# An antibody Fv against an eL8-family protein

The target is a ribosomal protein eL8/eL30/eS12/Gadd45 domain-containing protein from Bacillota.

Target sequence: MTHCARSLQPIMNSKLNSAIGFAMKAGKLVSGDFSVEKTVRARKAKLALIDSEASDNTKDKYRSMCENAGIALIEVEELGRWIGKPGRMIAAATDEQFTTMIKRASAQE

Starting Fv, numbered sequentially along each chain: VH: QITLKESGPTLVKPTQTLTLTCTFSGFSLSTDDVIISWIRQPPGKALEWLASIMWEDAKMYNPSLKSRLTVTKDTSKNQVVLTMTNMDPVDTATYYCARLDNFILSYWGQGTLVTVSS VL: DIQMTQSPSSLSTSVGDRVTITCRASQDIGRFLAWYQQKPGKAPKLLIYDASTLQSGVASRFSGSGSGTDFTFTISSLQPEDVATYFCQQDDQFPLTFGQGTKLEIK

Here is the predicted structure of the unmutated complex.
């Protein structure tokens, strides 16, 4: 395991990362290719997040999917770290208040 | 130095609304990416999380109490306010506000005992 | 919601003894577990987070271990000032939930 211990100082240097973490722990964020695709197709996703290091094929897939669904897709560095699931490249928010919070935070970065 | 302090009434009658204020110093909600949480502890019993709020008015409430709870903030005063409606003797507890750093309750206020009785 | 079950509920032992308290989560919480000390009339004090990481300023006789569902808190050599109630708390997901506590006394 390559887990680094969490600092008790705020280690989130942006509001975006803390908003994503809060949404995940609140059960308002789904992650992983199967879960996100299912959620978007069911029209329950309000926002999608993709890791900046996702493959071009994955990025193209989700850009098209989100465009068709009329939802935003935001690129996020180290997404898996902030949701506590290393290696996850895709997530979707299902709640309006957390969607608004994440969108505002991303616009500031 | 980081501090938090709870203030409000210590005695409340059944059916009344409780309003508690958490006043904090040494940090700001808007600049420090932290979460303020309310937790209570009935005498001799386990702690129970009530609500959390962060800088953009994102809020979470304990589902078992959600209809009775409201949390708000006043960033300019470094205050967070908890309102709990329809108080009952089973709600007698020490109420704490605490700062959540990376979802760890790192800093706690001293707590305030609220007794609910006729 | 994630239930946290602690044992024992109380413990009486001697200065210098090793103390072990366990905490079990109702589902896999990874390492998202903290241990607190609470003395009568006082707010809880964080001792350990991430299952095993000692909070700054906390004595080295305190330690924690475990992952998944089973967690252990240890005091290597009990001191008189360690008389308190100890409890665990999970921060894997909301609602944050706490163990019921273990009251530790000296014989």
């Amino acid at each position: 395991m390559t887990h680094c211990a969490r600092s008790l100082q705020p280690i989130m240097n942006s509001k975006l990362n803390s908003a994503i973490g809060f949404a995940m722990k609140a059960g308002k964020l789904v992650s992983g290719d199967f879960s996100v695709e299912k959620t978007v197709r069911a029209r329950k996703a309000k926002l999608a997040l993709i890791d900046s290091e996702a493959s071009d094929n994955t990025k193209d897939k989700y850009r098209s999917m989100c465009e068709n669904a009329g939802i935003a897709l935001i690129e996020v560095e180290e997404l898996g770290r902030w949701i506590g699931k290393p290696g996850r490249m895709i997530a979707a928010a299902t709640d309006e208040q957390f969607t608004t919070m994440i969108k505002r935070a991303s616009a500031q970065e | 130095q980081i501090t938090l302090k709870e203030s409000g009434p210590t005695l409340v009658k059944p059916t009344q609304t409780l309003t508690l204020t958490c006043t904090f110093s040494g940090f700001s909600l808007s600049t420090d990416d932290v979460i303020i949480s309310w937790i209570r502890q009935p005498p001799g019993k386990a702690l129970e999380w009530l609500a959390s709020i962060m800088w953009e008015d994102a809020k979470m409430y304990n589902p078992s109490l959600k209809s009775r709870l409201t949390v708000t903030k006043d960033t300019s005063k470094n205050q967070v306010v908890l309102t709990m409606t329809n108080m009952d003797p089973v709600d007698t507890a020490t109420y704490y506000c605490a700062r959540l750093d990376n979802f760890i309750l790192s800093y706690w206020g001293q707590g305030t005992l609220v007794t609910v009785s006729s | 919601d994630i239930q946290m079950t602690q044992s024992p509920s109380s413990l009486s032992t001697s200065v210098g003894d090793r103390v072990t308290i366990t905490c079990r989560a109702s589902q896999d919480i990874g390492r998202f577990l903290a241990w607190y000390q609470q003395k009568p009339g006082k707010a809880p004090k964080l001792l350990i987070y991430d299952a095993s990481t000692l909070q700054s300023g906390v004595a080295s006789r305190f330690s924690g271990s475990g992952s998944g569902t089973d967690f252990t808190f240890t005091i290597s050599s009990l001191q008189p000032e360690d008389v308190a109630t100890y409890f665990c708390q999970q921060d894997d997901q909301f609602p944050l939930t706490f163990g019921q506590g273990t009251k530790l006394e000296i014989k």

All structures and changes in binding described here come from prediction, not measurement.

## Around target Lys25, Ser14 and Arg6

Round 1 makes heavy-chain F103Q in the starting design, our first incumbent. Phe103 rests against target Gly21, Phe22 and Lys25. The binder bearing F103Q is predicted to stick less well than the incumbent. Gln103 keeps only Lys25, and its hydrogen bond there apparently cannot replace the ring's packing.

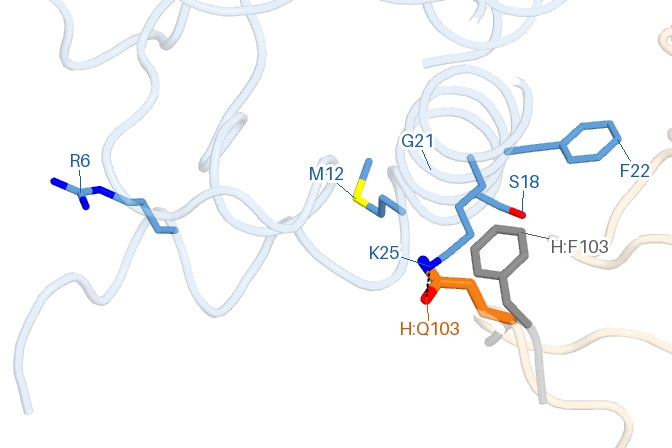
Heavy-chain F103Q, with the old side chain gray, the new one orange, and target residues including Gly21, Phe22 and Lys25 blue. Here and below, any dashes link polar atoms that lie close in one sampled model; the description keeps to bonds found in a majority of the models.

Round 2 tries light-chain Q93R, where Gln93 grazes target Lys25. Predicted binding improves, and the mutation is kept. Arg93 also just grazes Lys25, so the contacts do not explain the gain.

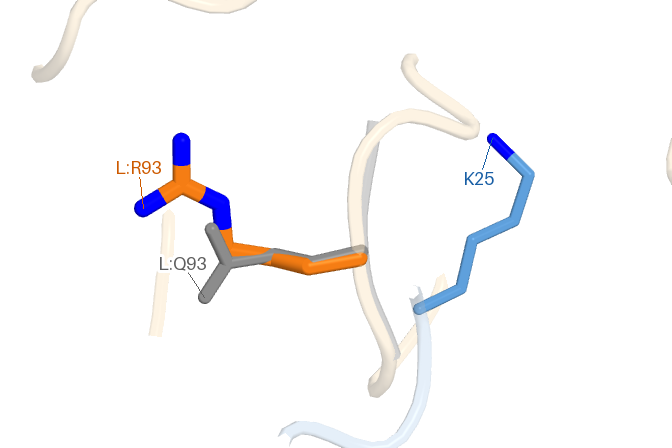
Light-chain Q93R beside target Lys25.

In round 3, heavy-chain D33L replaces an aspartate that hydrogen-bonds to target Ser14. Incorporating it is expected to reduce affinity, so Asp33 stays. Leucine lies against target Ser14 and Lys15, but its side chain cannot hydrogen-bond, which may account for the loss.

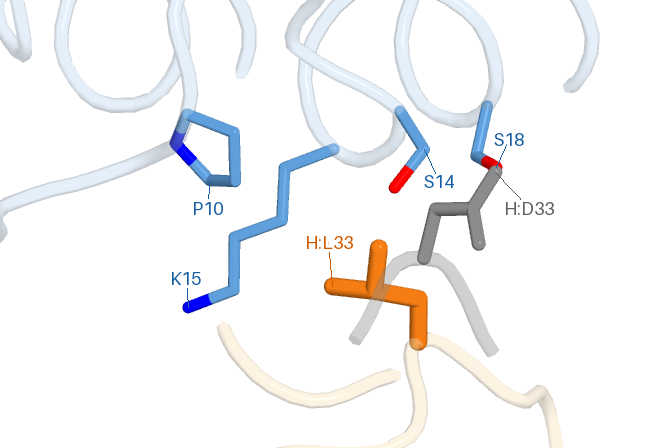
Heavy-chain D33L near target Ser14 and Lys15.

Round 4 tests light-chain D50Y. Asp50 contacts target Arg6 through packing, a salt bridge and a hydrogen bond to its backbone. The variant is predicted to stick about as well as the incumbent and is not kept. Tyr50 has no steady contact, while heavy-chain Trp55 gains one with target Ala105. Either that compensates, or the links to Arg6 contribute little.

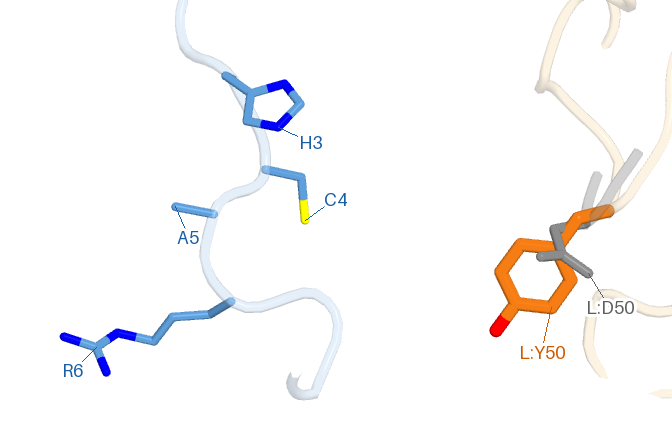
Light-chain D50Y with target His3 through Arg6.

Round 5 makes light-chain L96Y, at a leucine with no steady target contact. Computed binding improves, giving a new incumbent. Tyr96 only brushes target Lys25. Elsewhere, light-chain Phe32 reaches target Gly84, and the heavy chain loses contacts with target Gln97 and Phe98. These mixed changes offer no clear explanation.

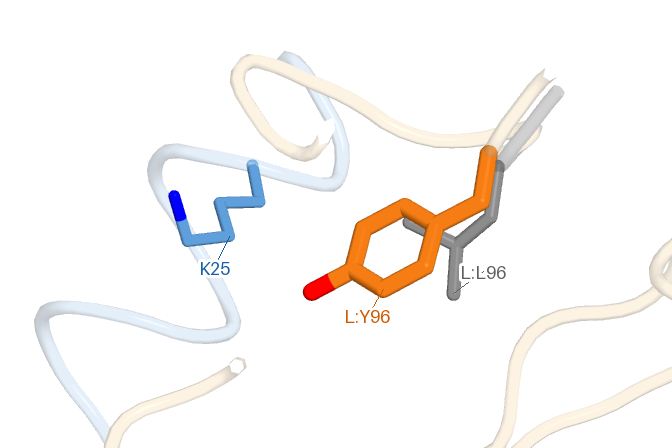
Light-chain L96Y beside target Lys25.

Round 6 introduces heavy-chain F103D, replacing the ring that covers target Gly21, Phe22 and Lys25. Incorporating it is predicted to reduce affinity greatly, and Phe103 stays. Asp103 touches only Lys25, the pose shifts, and heavy-chain Asn102 loses its hold on target Arg6. A short, charged side chain probably suits this largely nonpolar patch poorly, even with a lysine nearby.

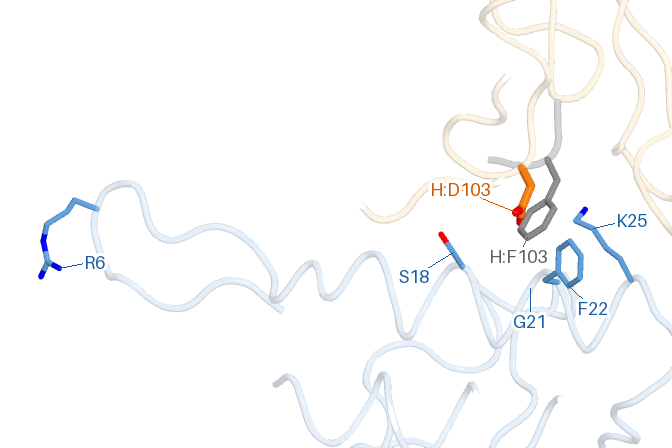
Heavy-chain F103D with target Gly21, Phe22 and Lys25.

Round 7 tries light-chain F32M, where Phe32 lies against target Arg6 and Gly84. The modelled variant sticks about as well as the incumbent, which stands. Met32 retains only a faint contact with Arg6, suggesting that the ring's packing adds little.

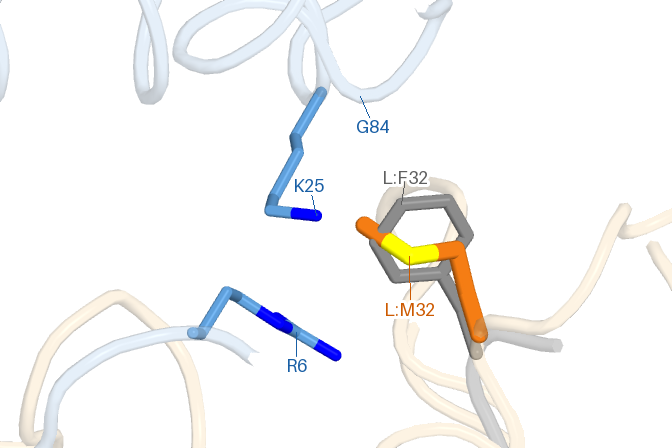
Light-chain F32M with target Arg6, Lys25 and Gly84.

## The target's N-terminal loop and the helix carrying Phe22

In round 8, heavy-chain D101I replaces an aspartate that scarcely reaches target Leu8. Predicted binding improves, and D101I is carried forward. Ile101 settles against target Leu8 and Pro10. Both are nonpolar, so isoleucine plausibly suits them better than a carboxylate, which is costly to take out of water.

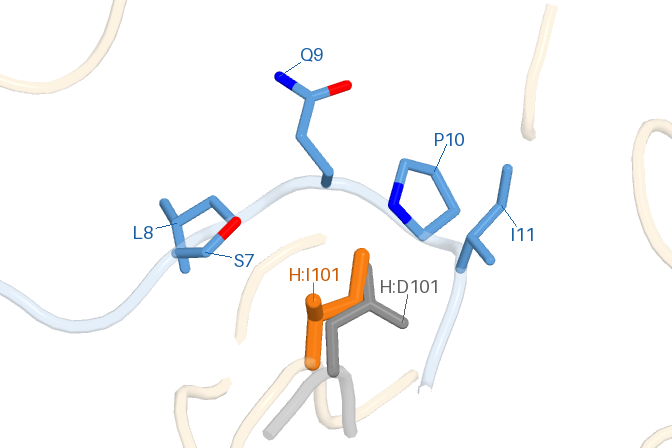
Heavy-chain D101I along target Ser7 through Ile11.

Round 9 makes heavy-chain I35P, where Ile35 contacts target Phe22. The binder bearing I35P is predicted to stick far worse than the incumbent and is set aside. Pro35 has no steady contact, and heavy-chain Trp55 trades target Lys15 and Ala19 for Ser18. In this pose, the compact proline seems unable to reach Phe22, and it may disturb neighboring packing.

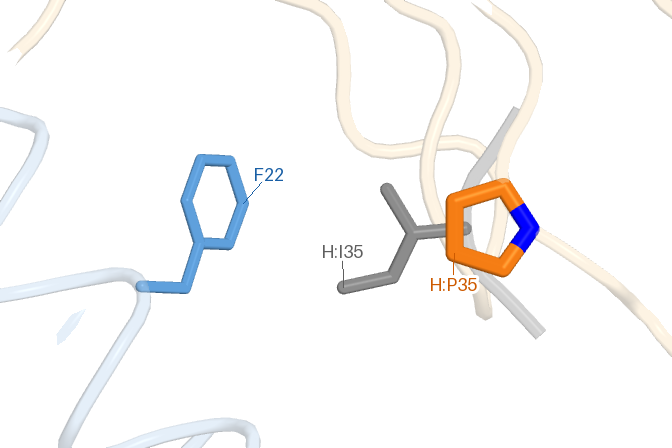
Heavy-chain I35P beside target Phe22.

Round 10 combines heavy-chain S30E and I35P with light-chain F32D. In the incumbent, Ser30 has no steady contact, Ile35 touches target Phe22, and Phe32 touches target Arg6 and Gly84. Computed binding improves, and all three mutations are kept.

The pose shifts: Pro35 now reaches Phe22, Asp32 forms a salt bridge with target Lys25, and Glu30 makes no steady contact. Heavy-chain Met54 also leaves target Ser18 and gains Phe98 and Met101. The new pose may accommodate a proline that was costly alone, but no single mutation can take the credit.

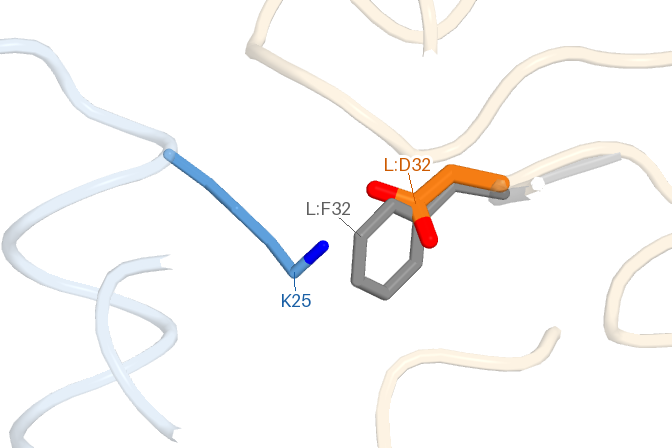
Light-chain F32D beside target Lys25, with the old binder laid onto the new pose.

Round 11 tests heavy-chain R99M, where Arg99 brushes target Met12. Incorporating it is expected to leave affinity about the same, so Arg99 stays. Met99 grazes target Leu8 instead, and heavy-chain Ile2 also picks up Leu8. Position 99 appears peripheral with either side chain.

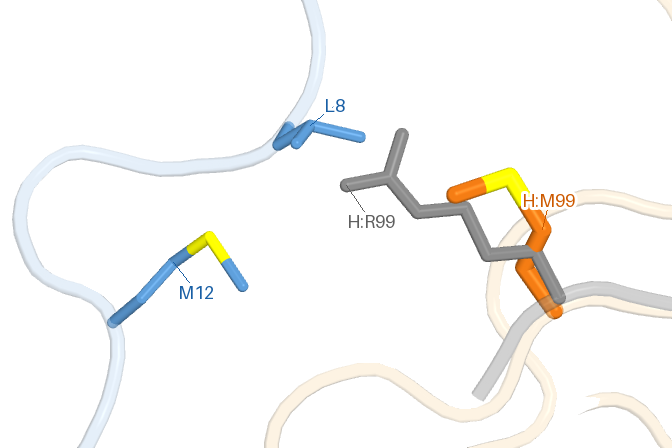
Heavy-chain R99M with target Leu8 and Met12.

In round 12, light-chain D32N removes the charge that pairs with target Lys25. The variant is predicted to stick about as well as the incumbent, and Asp32 remains. Asn32 makes only slight contact with Lys25. The salt bridge therefore seems dispensable, a warning against crediting it for the gain in round 10.

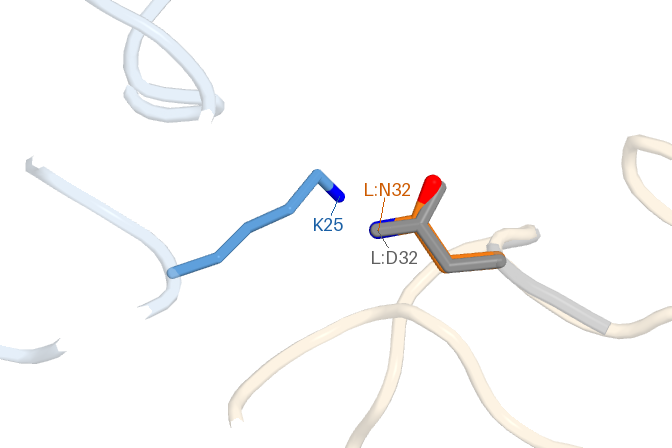
Light-chain D32N beside target Lys25.

## Target Arg104 and the binder's aromatic contacts

Round 13 makes heavy-chain E56D. Glu56 lies along target Met101 and Arg104 and forms a salt bridge with the latter. Predicted binding worsens, so Glu56 stays. Asp56 keeps the salt bridge and the Met101 contact but stops packing against Arg104, and heavy-chain contacts with target Ile11, Met12 and Phe98 are lost too. With charge unchanged, glutamate's extra methylene probably supplies useful reach.

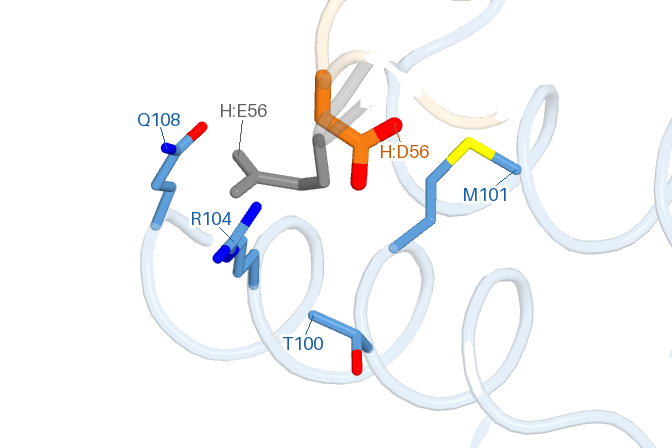
Heavy-chain E56D near target Met101 and Arg104.

Round 14 combines heavy-chain W55I and F103K with light-chain F94D. All three original rings touch target Phe22. Trp55 also meets target Lys15, Ser18 and Met101; Phe103 meets Ser18, Gly21 and Lys25; and Phe94 meets Ala26 and Lys25, with a backbone hydrogen bond to that lysine.

Incorporating the set is predicted to reduce affinity greatly, and it is dropped. No reliable pose emerges, so new contacts cannot be assigned. Stripping the aromatic cover from Phe22 is a plausible cause, though the three effects cannot be separated.

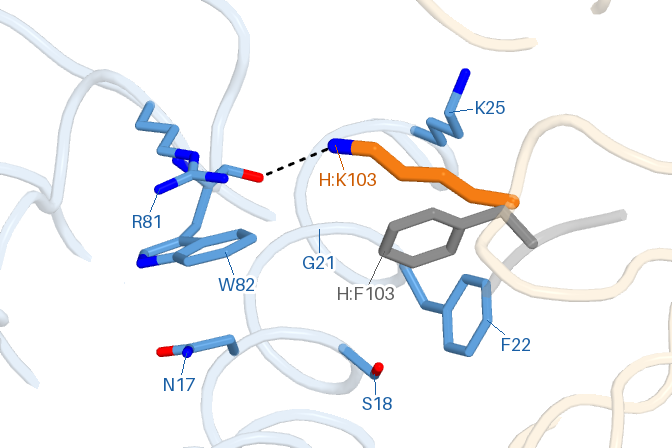
Heavy-chain F103K with target residues including Ser18, Gly21, Phe22 and Lys25.

Round 15 tries heavy-chain F103R alone, replacing the ring over target Ser18, Gly21, Phe22 and Lys25. The modelled variant sticks far worse than the incumbent, which stands. Arg103 contacts only Lys25, bringing like charges together, and heavy-chain Asn102 gives up contacts with target Ile11, Met12 and Asn13 for a hydrogen bond to Ser18. Lost ring packing is the likely cost shared with glutamine and aspartate, and repulsion may add to it.

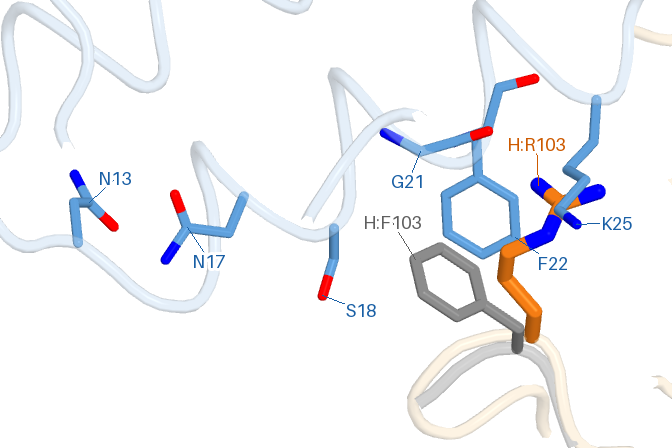
Heavy-chain F103R near target Ser18, Gly21, Phe22 and Lys25.

## The light-chain side of the interface

Round 16 makes light-chain R93L, where Arg93 now rests against target Lys25. Predicted binding holds, and Arg93 stays. Leu93 rests against the same lysine, suggesting that a hydrocarbon stretch is enough here and positive charge is unnecessary.

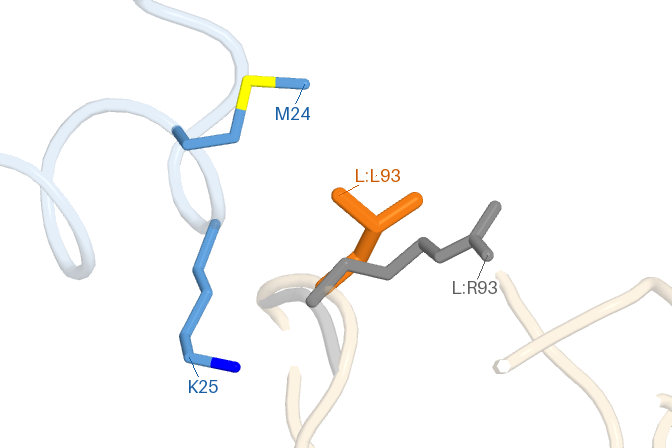
Light-chain R93L with target Met24 and Lys25.

Round 17 tests light-chain T53N, at a threonine without steady target contact. Incorporating it is not expected to alter affinity appreciably, and Thr53 stays. Asn53 likewise makes no steady contact, as befits a position outside the interface.

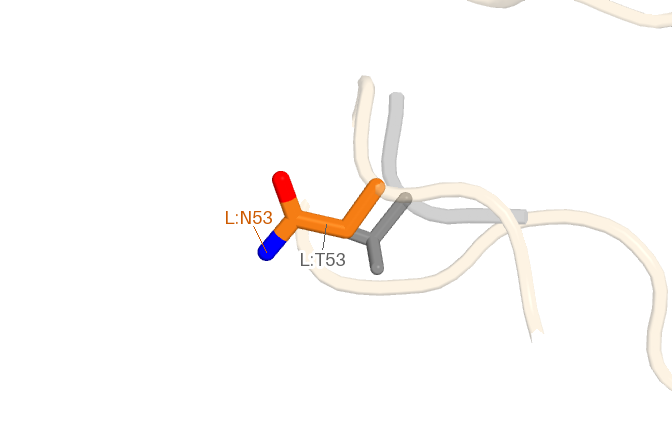
Light-chain T53N, with no target residue close enough to draw.

## The whole interface

The best design is the incumbent from round 10, predicted to bind far better than the start. It carries heavy-chain S30E, I35P and D101I, and light-chain F32D, Q93R and L96Y.

Its sequence: VH: QITLKESGPTLVKPTQTLTLTCTFSGFSLETDDVPISWIRQPPGKALEWLASIMWEDAKMYNPSLKSRLTVTKDTSKNQVVLTMTNMDPVDTATYYCARLINFILSYWGQGTLVTVSS VL: DIQMTQSPSSLSTSVGDRVTITCRASQDIGRDLAWYQQKPGKAPKLLIYDASTLQSGVASRFSGSGSGTDFTFTISSLQPEDVATYFCQQDDRFPYTFGQGTKLEIK

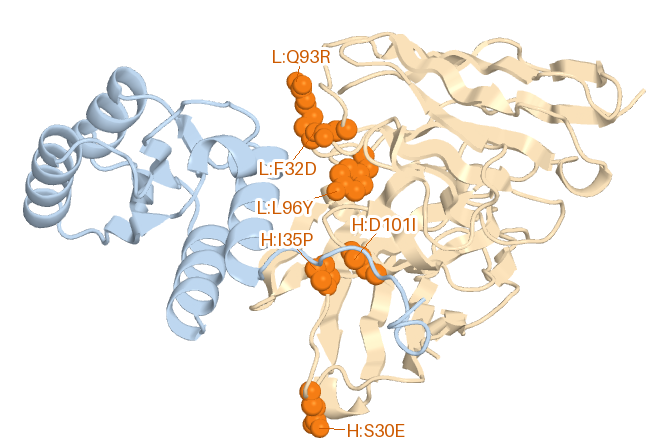
The final complex, with the target pale blue, the binder pale orange and side chains that differ from the start as orange spheres.

The predictions favor a nonpolar cover over target Phe22, built around heavy-chain Phe103 and Trp55 and light-chain Phe94. The evidence is strongest for Phe103, since the other two change only in combination. They also favor a hydrophobic residue at heavy-chain 101, which ends up against target Met12, and tyrosine over leucine at light-chain 96, for unclear reasons. Arginine or leucine serves at light-chain 93.

Among polar residues, they favor glutamate's reach at heavy-chain 56, facing target Arg104, and aspartate over leucine at heavy-chain 33. The salt bridges seen at light-chain 32 and 50 appear replaceable.

They argue against polar or charged residues at heavy-chain 103 and against removing the three rings together. Proline at heavy-chain 35 is also best avoided on its own, as it is favored only alongside heavy-chain S30E and light-chain F32D.